Target: DNA-binding protein from *Piscirickettsia salmonis*, MKLITIEDYAKINEMRIQDAYELVNNEKLRKFNQPHIGMKRLTLVYVDSAPDFISYLDVNTVYFSQSEAARTMGVSLEKMRKKVVSGEVKSTRMKKFCFIPSEQFKDL

Starting binder, a 94-residue minibinder: SEFTAEEYAEMDRVLNRLIQELVRAFQGQPPIDQAKIQRRIARHFARVGASPRVIRRAEREARRIAAEQPSAFGVIVQLGRLARRFGRRARALQ

This is the structural model for those sequences.
């Protein structure tokens, strides 16, 4: 099970954004309700699969923000940002938000 | 009966544009800042290209919906239903 933005859901299913919202309202499309810093500005929906060009989250993965990852590693936010850009720290970007799998830091 | 097919199509169009703006500005915000959403609705209708009759009706309905709904999610759903109703009315009058 994957999570994608409702905007991406509307795009890949060729519908208007309000039509995707209606599907959530009618419980034909399931919305992710877990609170998270990035989640305050995102509406995420559950899908069984997504095209390769669509960014998605794994529902079973615990994600850090860049700030949480920086605190965990004991580095500045700016240094963490550079690590994400370089690929040293793996991440998934959805809109302007960065989601960093927490398992990368379990041995620190 | 009071509005033409073209005017109902305009209402549908301007509400769809408002919906896109509100999704961008308020998505994921459970309690809505009423002053903020009302200002954004007013700003949208002040600059949108539509007849005065269309603007008056569409803005009144949008403001009512925003005031009645507790979340941006509910506002988007209800604006979507309103826009679809105007679109159906436009097609019925052709």
């Amino acid at each position: 099970m994957k999570l994608i933005t409702i905007e991406d859901y509307a795009k890949i299913n060729e519908m208007r954004i309000q039509d995707a919202y209606e599907l959530v309202n009618n419980e034909k499309l399931r919305k992710f309700n877990q609170p998270h810093i990035g989640m305050k500005r995102l509406t995420l929906v559950y899908v069984d699969s997504a095209p390769d060009f669509i960014s998605y989250l794994d529902v079973n993965t615990v994600y850090f923000s860049q700030s949480e990852a920086a605190r965990t590693m004991g580095v500045s936010l700016e240094k963490m940002r550079k690590k994400v850009v370089s690929g040293e720290v793996k991440s998934t970007r959805m809109k302007k938000f960065c989601f960093i799998p927490s398992e990368q830091f379990k041995d620190l | 009966s009071e509005f033409t097919a073209e005017e109902y199509a305009e209402m549908d169009r301007v509400l769809n544009r408002l919906i896109q703006e509100l999704v961008r500005a308020f998505q994921g915000q459970p309690p809505i800042d009423q002053a903020k959403i009302q200002r954004r609705i007013a700003r949208h209708f002040a600059r949108v290209g539509a007849s005065p009759r269309v603007i008056r009706r569409a803005e009144r309905e949008a403001r009512r919906i925003a005031a009645e709904q507790p979340s941006a999610f509910g506002v988007i759903v209800q604006l979507g239903r309103l826009a679809r109703r105007f679109g159906r009315r436009a097609r019925a009058l052709q």

Every structure here is a model, and every verdict on binding comes from a computed judgement of the interface, not from an experiment.

### Round 1: Gln29Asn

What happens when Gln29, in a loop of the binder, is shortened to Asn, which keeps the same amide group?

Result: The mutation is predicted to be strongly damaging, so the parent sequence stays as it is. Gln29 only grazes the target's Lys40 and Arg41, and with Asn29 the model no longer places the binder confidently. Asn is one carbon shorter and may reach less well, but such light contacts do not explain so large a drop.

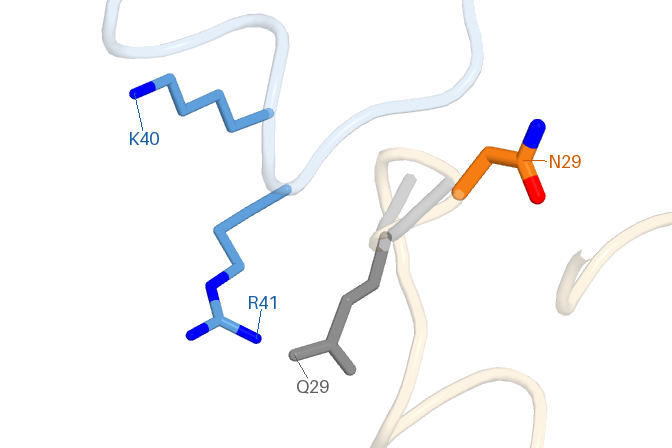
Gln29Asn beside target residues Lys40 and Arg41, with the old side chain gray, the new one orange and the target blue. These views use one predicted model apiece and draw its polar contacts as dashes; a bond that most other predictions lack is treated as absent in the text.

### Round 2: Asn16Tyr

Asn16 sits on the binder's first helix. Can a large aromatic Tyr take its place?

Result: The predicted effect is strongly negative, and the parent sequence is kept. Asn16 hydrogen-bonds to the target's Arg16 and Gln18. With Tyr16 the binder has no reliable placement, so its new contacts cannot be read, and the old ones alone do not show why the loss is so large.

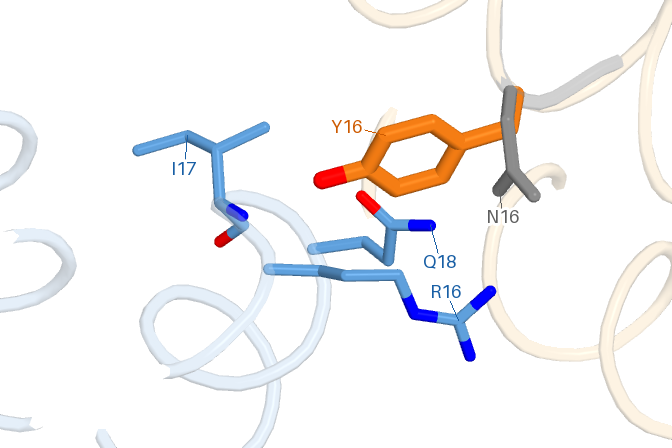
Asn16Tyr, set in the parent's pose, near target residues Arg16, Ile17 and Gln18.

### Round 3: Gln29Arg and Arg84Ala

How does the binder respond when loop residue Gln29 becomes a charged Arg while Arg84, on the fourth helix, is cut back to Ala?

Result: Together they are computed to be highly unfavorable, and neither is carried forward. Arg84 forms salt bridges with the target's Asp19 and Glu22, though it also lies near the like-charged Arg16. Ala cannot make those bridges, while Arg29 would bring positive charge towards Lys40 and Arg41. Either change could contribute; the round does not separate them.

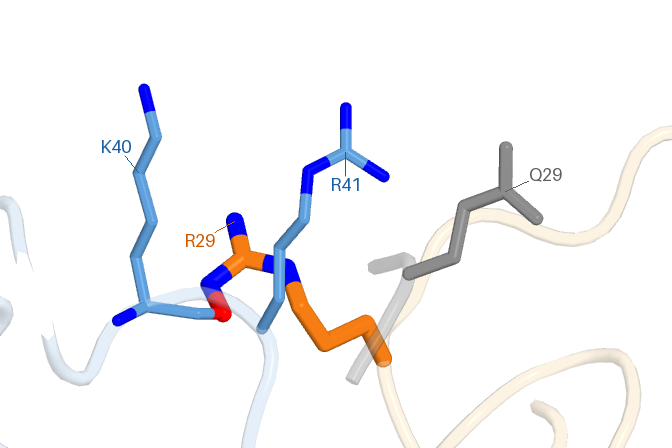
Gln29Arg beside target residues Lys40 and Arg41.

### Round 4: Gln29Ile and Val77Lys

What if Gln29 becomes greasy Ile and, on the fourth helix, the small apolar Val77 becomes a long, charged Lys?

Result: The pair is predicted to be severely damaging, so the parent sequence is unchanged. Val77 packs against the target's Tyr21 and Asn25, and a charged Lys is probably a poor substitute there. Gln29 changes too, however, so the blame cannot be assigned.

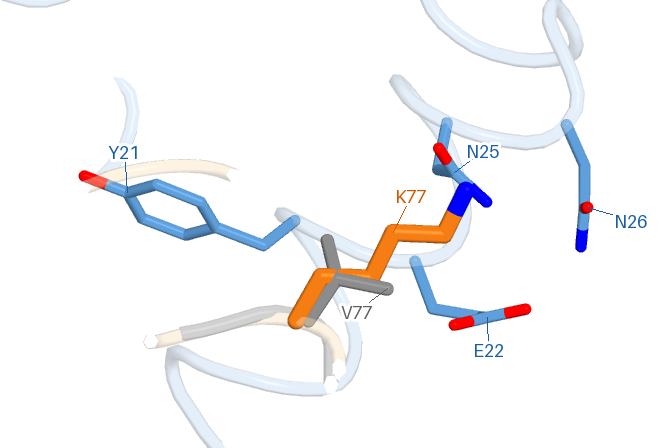
Val77Lys, set in the parent's pose, near target residues Tyr21, Glu22, Asn25 and Asn26.

### Round 5: Gln27Glu

Does it matter if loop residue Gln27 swaps its neutral amide for the negative charge of Glu, at nearly the same size?

Result: The predicted effect is positive, and Glu27 joins the parent sequence. Gln27 makes only light contact with the target's Arg41, Leu42 and Lys95, whereas Glu27 forms a salt bridge with Lys95. That new attraction probably outweighs two costs: Glu27 lies near the target's like-charged Glu7, and the binder's Arg84 loses its bridge to Glu22.

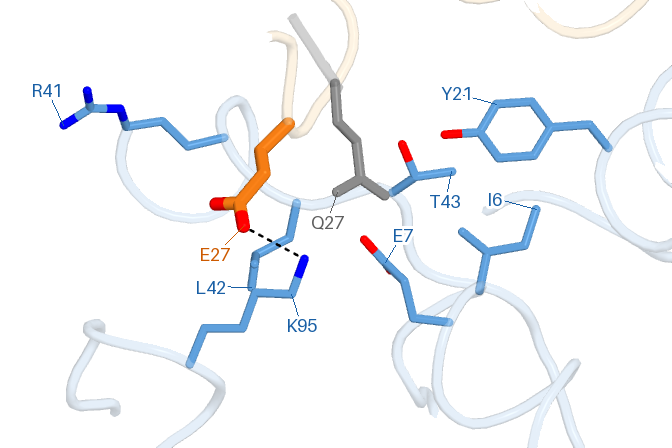
Gln27Glu among target residues Ile6, Glu7, Tyr21, Arg41, Leu42, Thr43 and Lys95.

### Round 6: Gly28Glu

Next along the binder's loop is Gly28, which has no side chain. What does a second acid, Glu, do here?

Result: The mutation is tolerated but brings no predicted gain, so the parent keeps Gly28. Gly28 lightly touches the target's Lys40, Arg41, Leu42 and Thr43; Glu28 just reaches Lys96. Elsewhere, the binder's Val23 stops packing on Ile17, while Arg84 moves clear of the target's like-charged Arg16. These small shifts may cancel out.

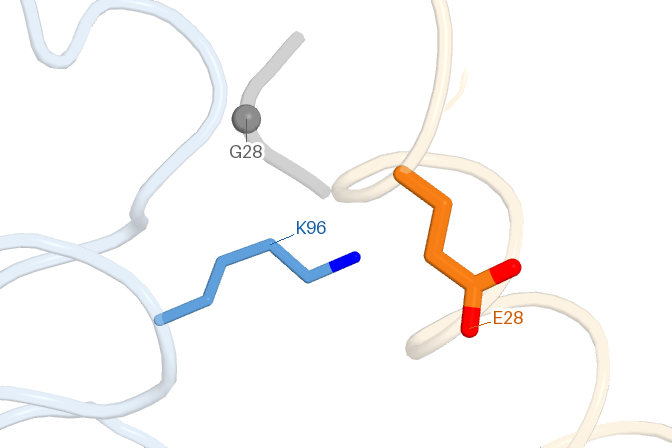
Gly28Glu near target residue Lys96, with the old binder laid onto the new pose.

### Round 7: Ile76Pro

Can Ile76, in the binder's fourth helix, be replaced by the rigid ring of Pro?

Result: The mutation is computed to be unfavorable, and Ile76 remains. Pro76 still packs on the target's Tyr21, and Arg84 even regains its salt bridge with Glu22, but the binder's Glu27 loses its bridge to Lys95. Pro generally fits badly inside a helix, which may be how a local change disturbs a distant contact.

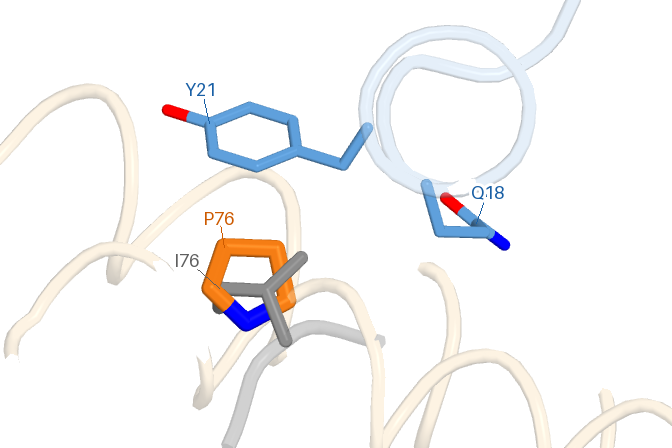
Ile76Pro near target residues Gln18 and Tyr21.

### Round 8: Val77Phe

Val77 is changed again, this time alone and to Phe. Does a bigger apolar side chain suit the spot?

Result: It is predicted to be strongly damaging, and the parent sequence stands. Val77 packs on the target's Tyr21 and Asn25; with Phe77 the model finds no dependable placement. Since Phe is also apolar, its extra bulk is the likelier problem.

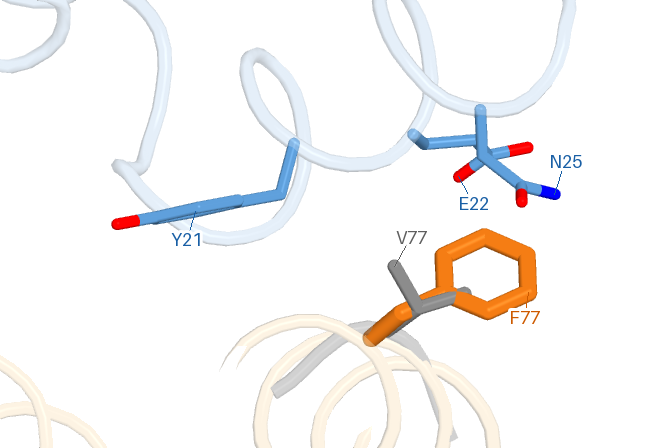
Val77Phe near target residues Tyr21, Glu22 and Asn25.

### Round 9: Asn16Tyr and Pro30Glu

Asn16Tyr returns, now in a parent that carries Glu27 and together with loop mutation Pro30Glu. Does the setting change the answer?

Result: The pair is predicted to be advantageous, and both mutations enter the parent sequence. Asn16 hydrogen-bonds to the target's Gln18, while Tyr16 packs on both Arg16 and Gln18, perhaps through its broad aromatic face. Residue 30 has no steady target contact before or after. Arg84 also loses its like-charge closeness to the target's Arg16. The credit belongs to the pair, as neither mutation is tested alone in this parent.

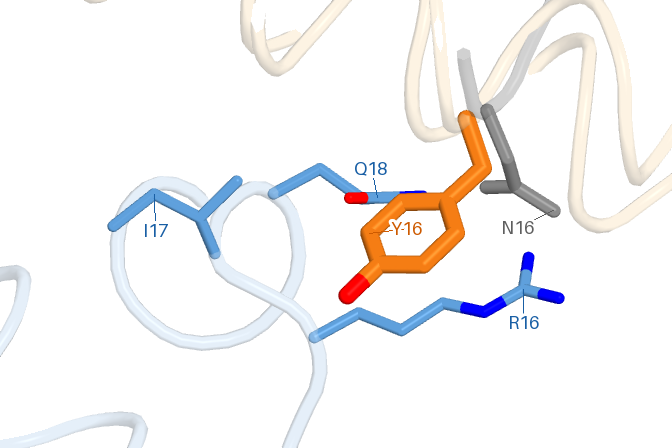
Asn16Tyr near target residues Arg16, Ile17 and Gln18.

### Round 10: Asp12Met and Val77Thr

What if Asp12, on the first helix, gives up its charge for Met, and Val77 becomes Thr, similar in size but more polar?

Result: The combined effect is predicted to be strongly negative, and neither is kept. Asp12 forms a salt bridge with the target's Arg16, which Met cannot do. Val77 packs on Tyr21 and Asn25, where Thr's added polarity may be unwelcome. The round cannot say which loss matters more.

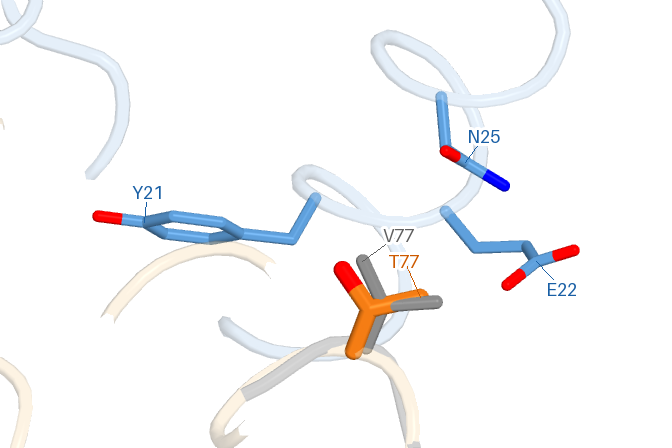
Val77Thr, set in the parent's pose, near target residues Tyr21, Glu22 and Asn25.

### Round 11: Glu27Gln

This round restores the original Gln at loop position 27. Does the binder still depend on the acid?

Result: The reversal is computed to be unfavorable, so Glu27 stays. In this parent, Glu27 bridges to the target's Lys95, hydrogen-bonds to Thr43 through both its side chain and its backbone, and packs on Arg41 and Leu42. Gln27 keeps only packing on Arg41 and Lys95. Losing the negative charge is the likely reason, even though the nearby Glu7 should repel it less.

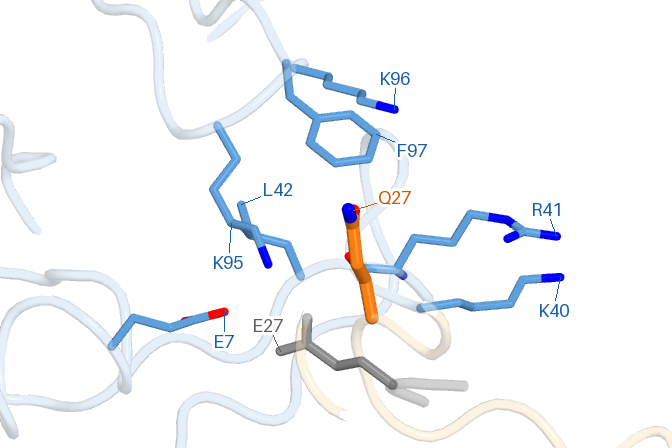
Glu27Gln among target residues Glu7, Lys40, Arg41, Leu42, Lys95, Lys96 and Phe97.

### Round 12: Tyr16Met and Glu27Lys

How does the binder fare with Tyr16 changed to flexible Met and Glu27 reversed in charge to Lys?

Result: Together they are predicted to be severely damaging, and the parent is retained. The binder settles somewhere else on the target: Met16 packs on Val62, Phe64, Ser102 and Lys106, and Lys27 only brushes Arg71. At the original site Lys27 would face Lys95, positive against positive, which may help drive the move, but Met16 could share the blame.

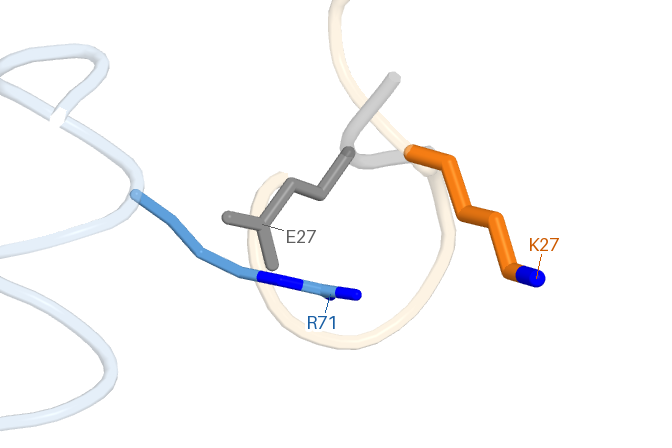
Glu27Lys near target residue Arg71, with the old binder laid onto the new pose.

### Round 13: Tyr16Asp and Arg47Glu

Can Tyr16 become a small acid, Asp, while Arg47 on the second helix switches charge to Glu?

Result: The pair is tolerated, with no real predicted change, so the parent sequence stays. Tyr16 packs on the target's Arg16 and Gln18; Asp16 instead hydrogen-bonds to Gln18. Residue 47 has no steady target contact either way. A polar contact may roughly replace the packing.

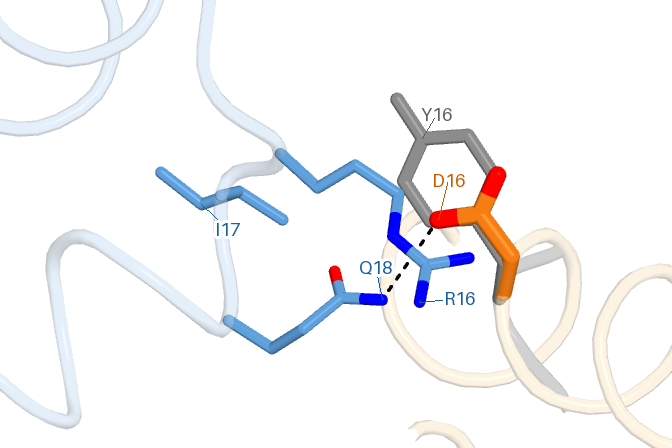
Tyr16Asp near target residues Arg16, Ile17 and Gln18.

### Round 14: Asp12Trp and Phe73Val

What follows if Asp12 becomes bulky, uncharged Trp and Phe73, on the fourth helix, shrinks to Val?

Result: The predicted effect is strongly negative, and both originals remain. Asp12 holds a salt bridge with the target's Arg16, and Phe73 packs on Tyr21, Val24 and Asn25. Trp cannot supply the charge, and Val offers less surface. Both losses are plausible causes, but they come together.

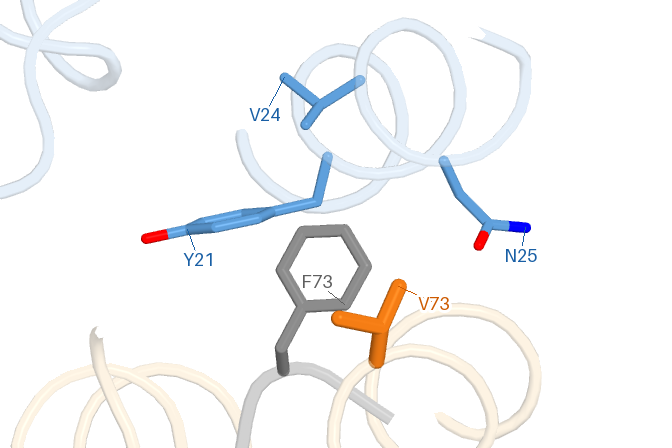
Phe73Val near target residues Tyr21, Val24 and Asn25.

### Round 15: Arg81Ile

Does Arg81, on the binder's fourth helix, need its charge, or will apolar Ile do?

Result: Ile81 is computed to be unfavorable, so Arg81 is kept. Arg81 forms a salt bridge with the target's Glu22, which Ile81 merely grazes. Arg84 picks up a bridge to Glu22 and Ile76 gains packing on Gln18, yet these gains apparently do not make up for the lost charge.

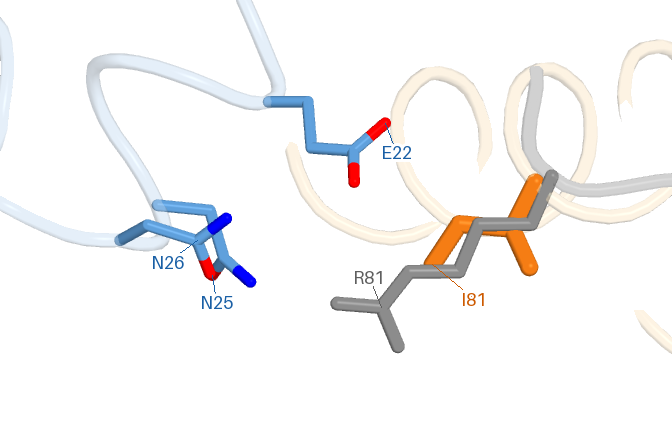
Arg81Ile near target residues Glu22, Asn25 and Asn26.

### Round 16: Tyr16Gln and Gln20Glu

On the first helix, Tyr16 becomes polar Gln and Gln20 becomes its acidic counterpart, Glu. Is either the worse for it?

Result: As a pair they are predicted to be neutral, and the parent does not change. Gln16 packs on and hydrogen-bonds to the target's Arg16 but gives up packing on Gln18. Residue 20 lightly touches Ile17 in both versions. Glu27 adds a backbone hydrogen bond to Arg41. The gains and losses may simply balance.

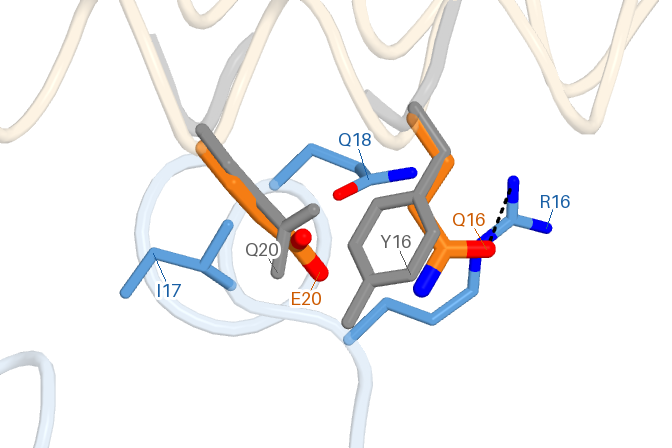
Tyr16Gln and Gln20Glu near target residues Arg16, Ile17 and Gln18.

### Round 17: Ile19Val

What does trimming Ile19, on the first helix, to the slightly smaller Val do?

Result: Very little: the mutation is tolerated, and the parent keeps Ile19. Both side chains pack on the target's Gln18, and they are alike in shape and polarity, which probably explains the level outcome.

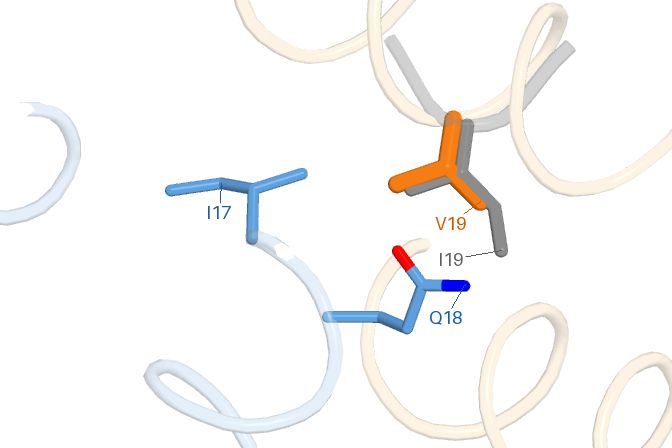
Ile19Val near target residues Ile17 and Gln18.

### Round 18: Ile19Leu

And Leu at the same position, equal to Ile in size but branched differently?

Result: It is predicted to be strongly damaging, and Ile19 stays. Leu19 still packs on the target's Gln18, and Val23 even gains packing on Glu7, so the contacts do not explain the fall. The different side-chain shape may matter.

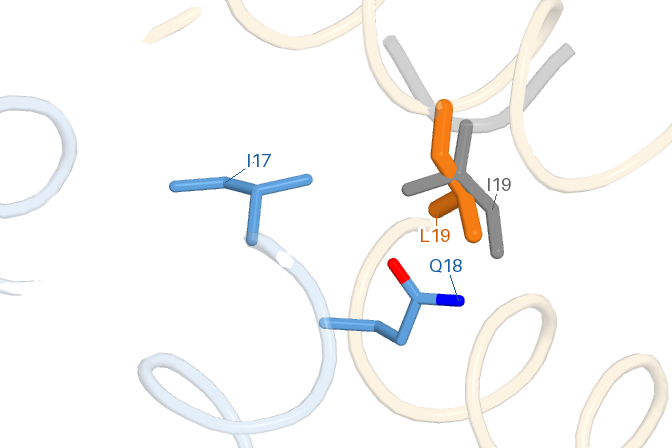
Ile19Leu near target residues Ile17 and Gln18.

### What this target wants from a binder

The best design carries Asn16Tyr, Gln27Glu and Pro30Glu, and is predicted to be far better than the start: SEFTAEEYAEMDRVLYRLIQELVRAFEGQEPIDQAKIQRRIARHFARVGASPRVIRRAEREARRIAAEQPSAFGVIVQLGRLARRFGRRARALQ

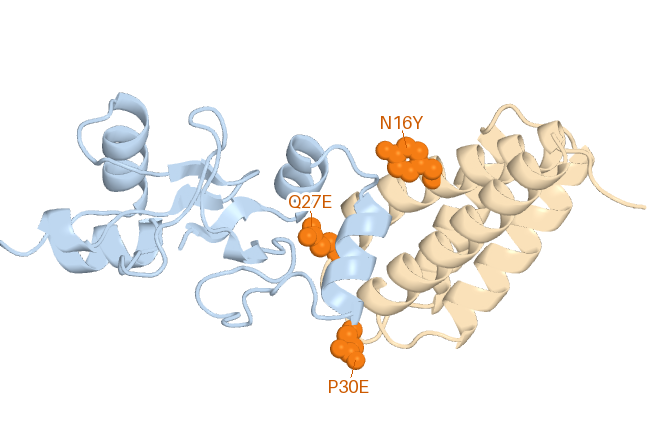
The whole final complex, target pale blue and binder pale orange, with the side chains that differ from the start as orange spheres.

The predictions favor matching charge with charge. At loop position 27, Glu suits the target's Lys95, and Gln does worse in both rounds that compare them. On the fourth helix, Arg81 answers Glu22 and should keep its positive charge. Asp12, facing the target's Arg16, and Arg84, facing Asp19, look useful for the same reason, but they change only alongside other residues.

Around the target's Tyr21, the fourth helix wants apolar side chains of the right size. Val77 is best left alone: Phe fails by itself, and Lys and Thr fail in combinations. Ile76 should not become Pro. Phe73 appears valuable, though its only test is shared with Asp12.

On the first helix, position 19 accepts Ile or Val but not Leu. Position 16 is more forgiving: in the later parent, Asp and Gln hold level with Tyr, each with a partner mutation. Tyr16 itself fails in the starting design and succeeds alongside Glu27 and Pro30Glu, so its value seems to depend on its surroundings.

Gln29 is best kept, since Asn alone is damaging, although its light contacts do not say why. Above all, avoid losing charge opposite Lys95 or Glu22, and avoid extra bulk at position 77.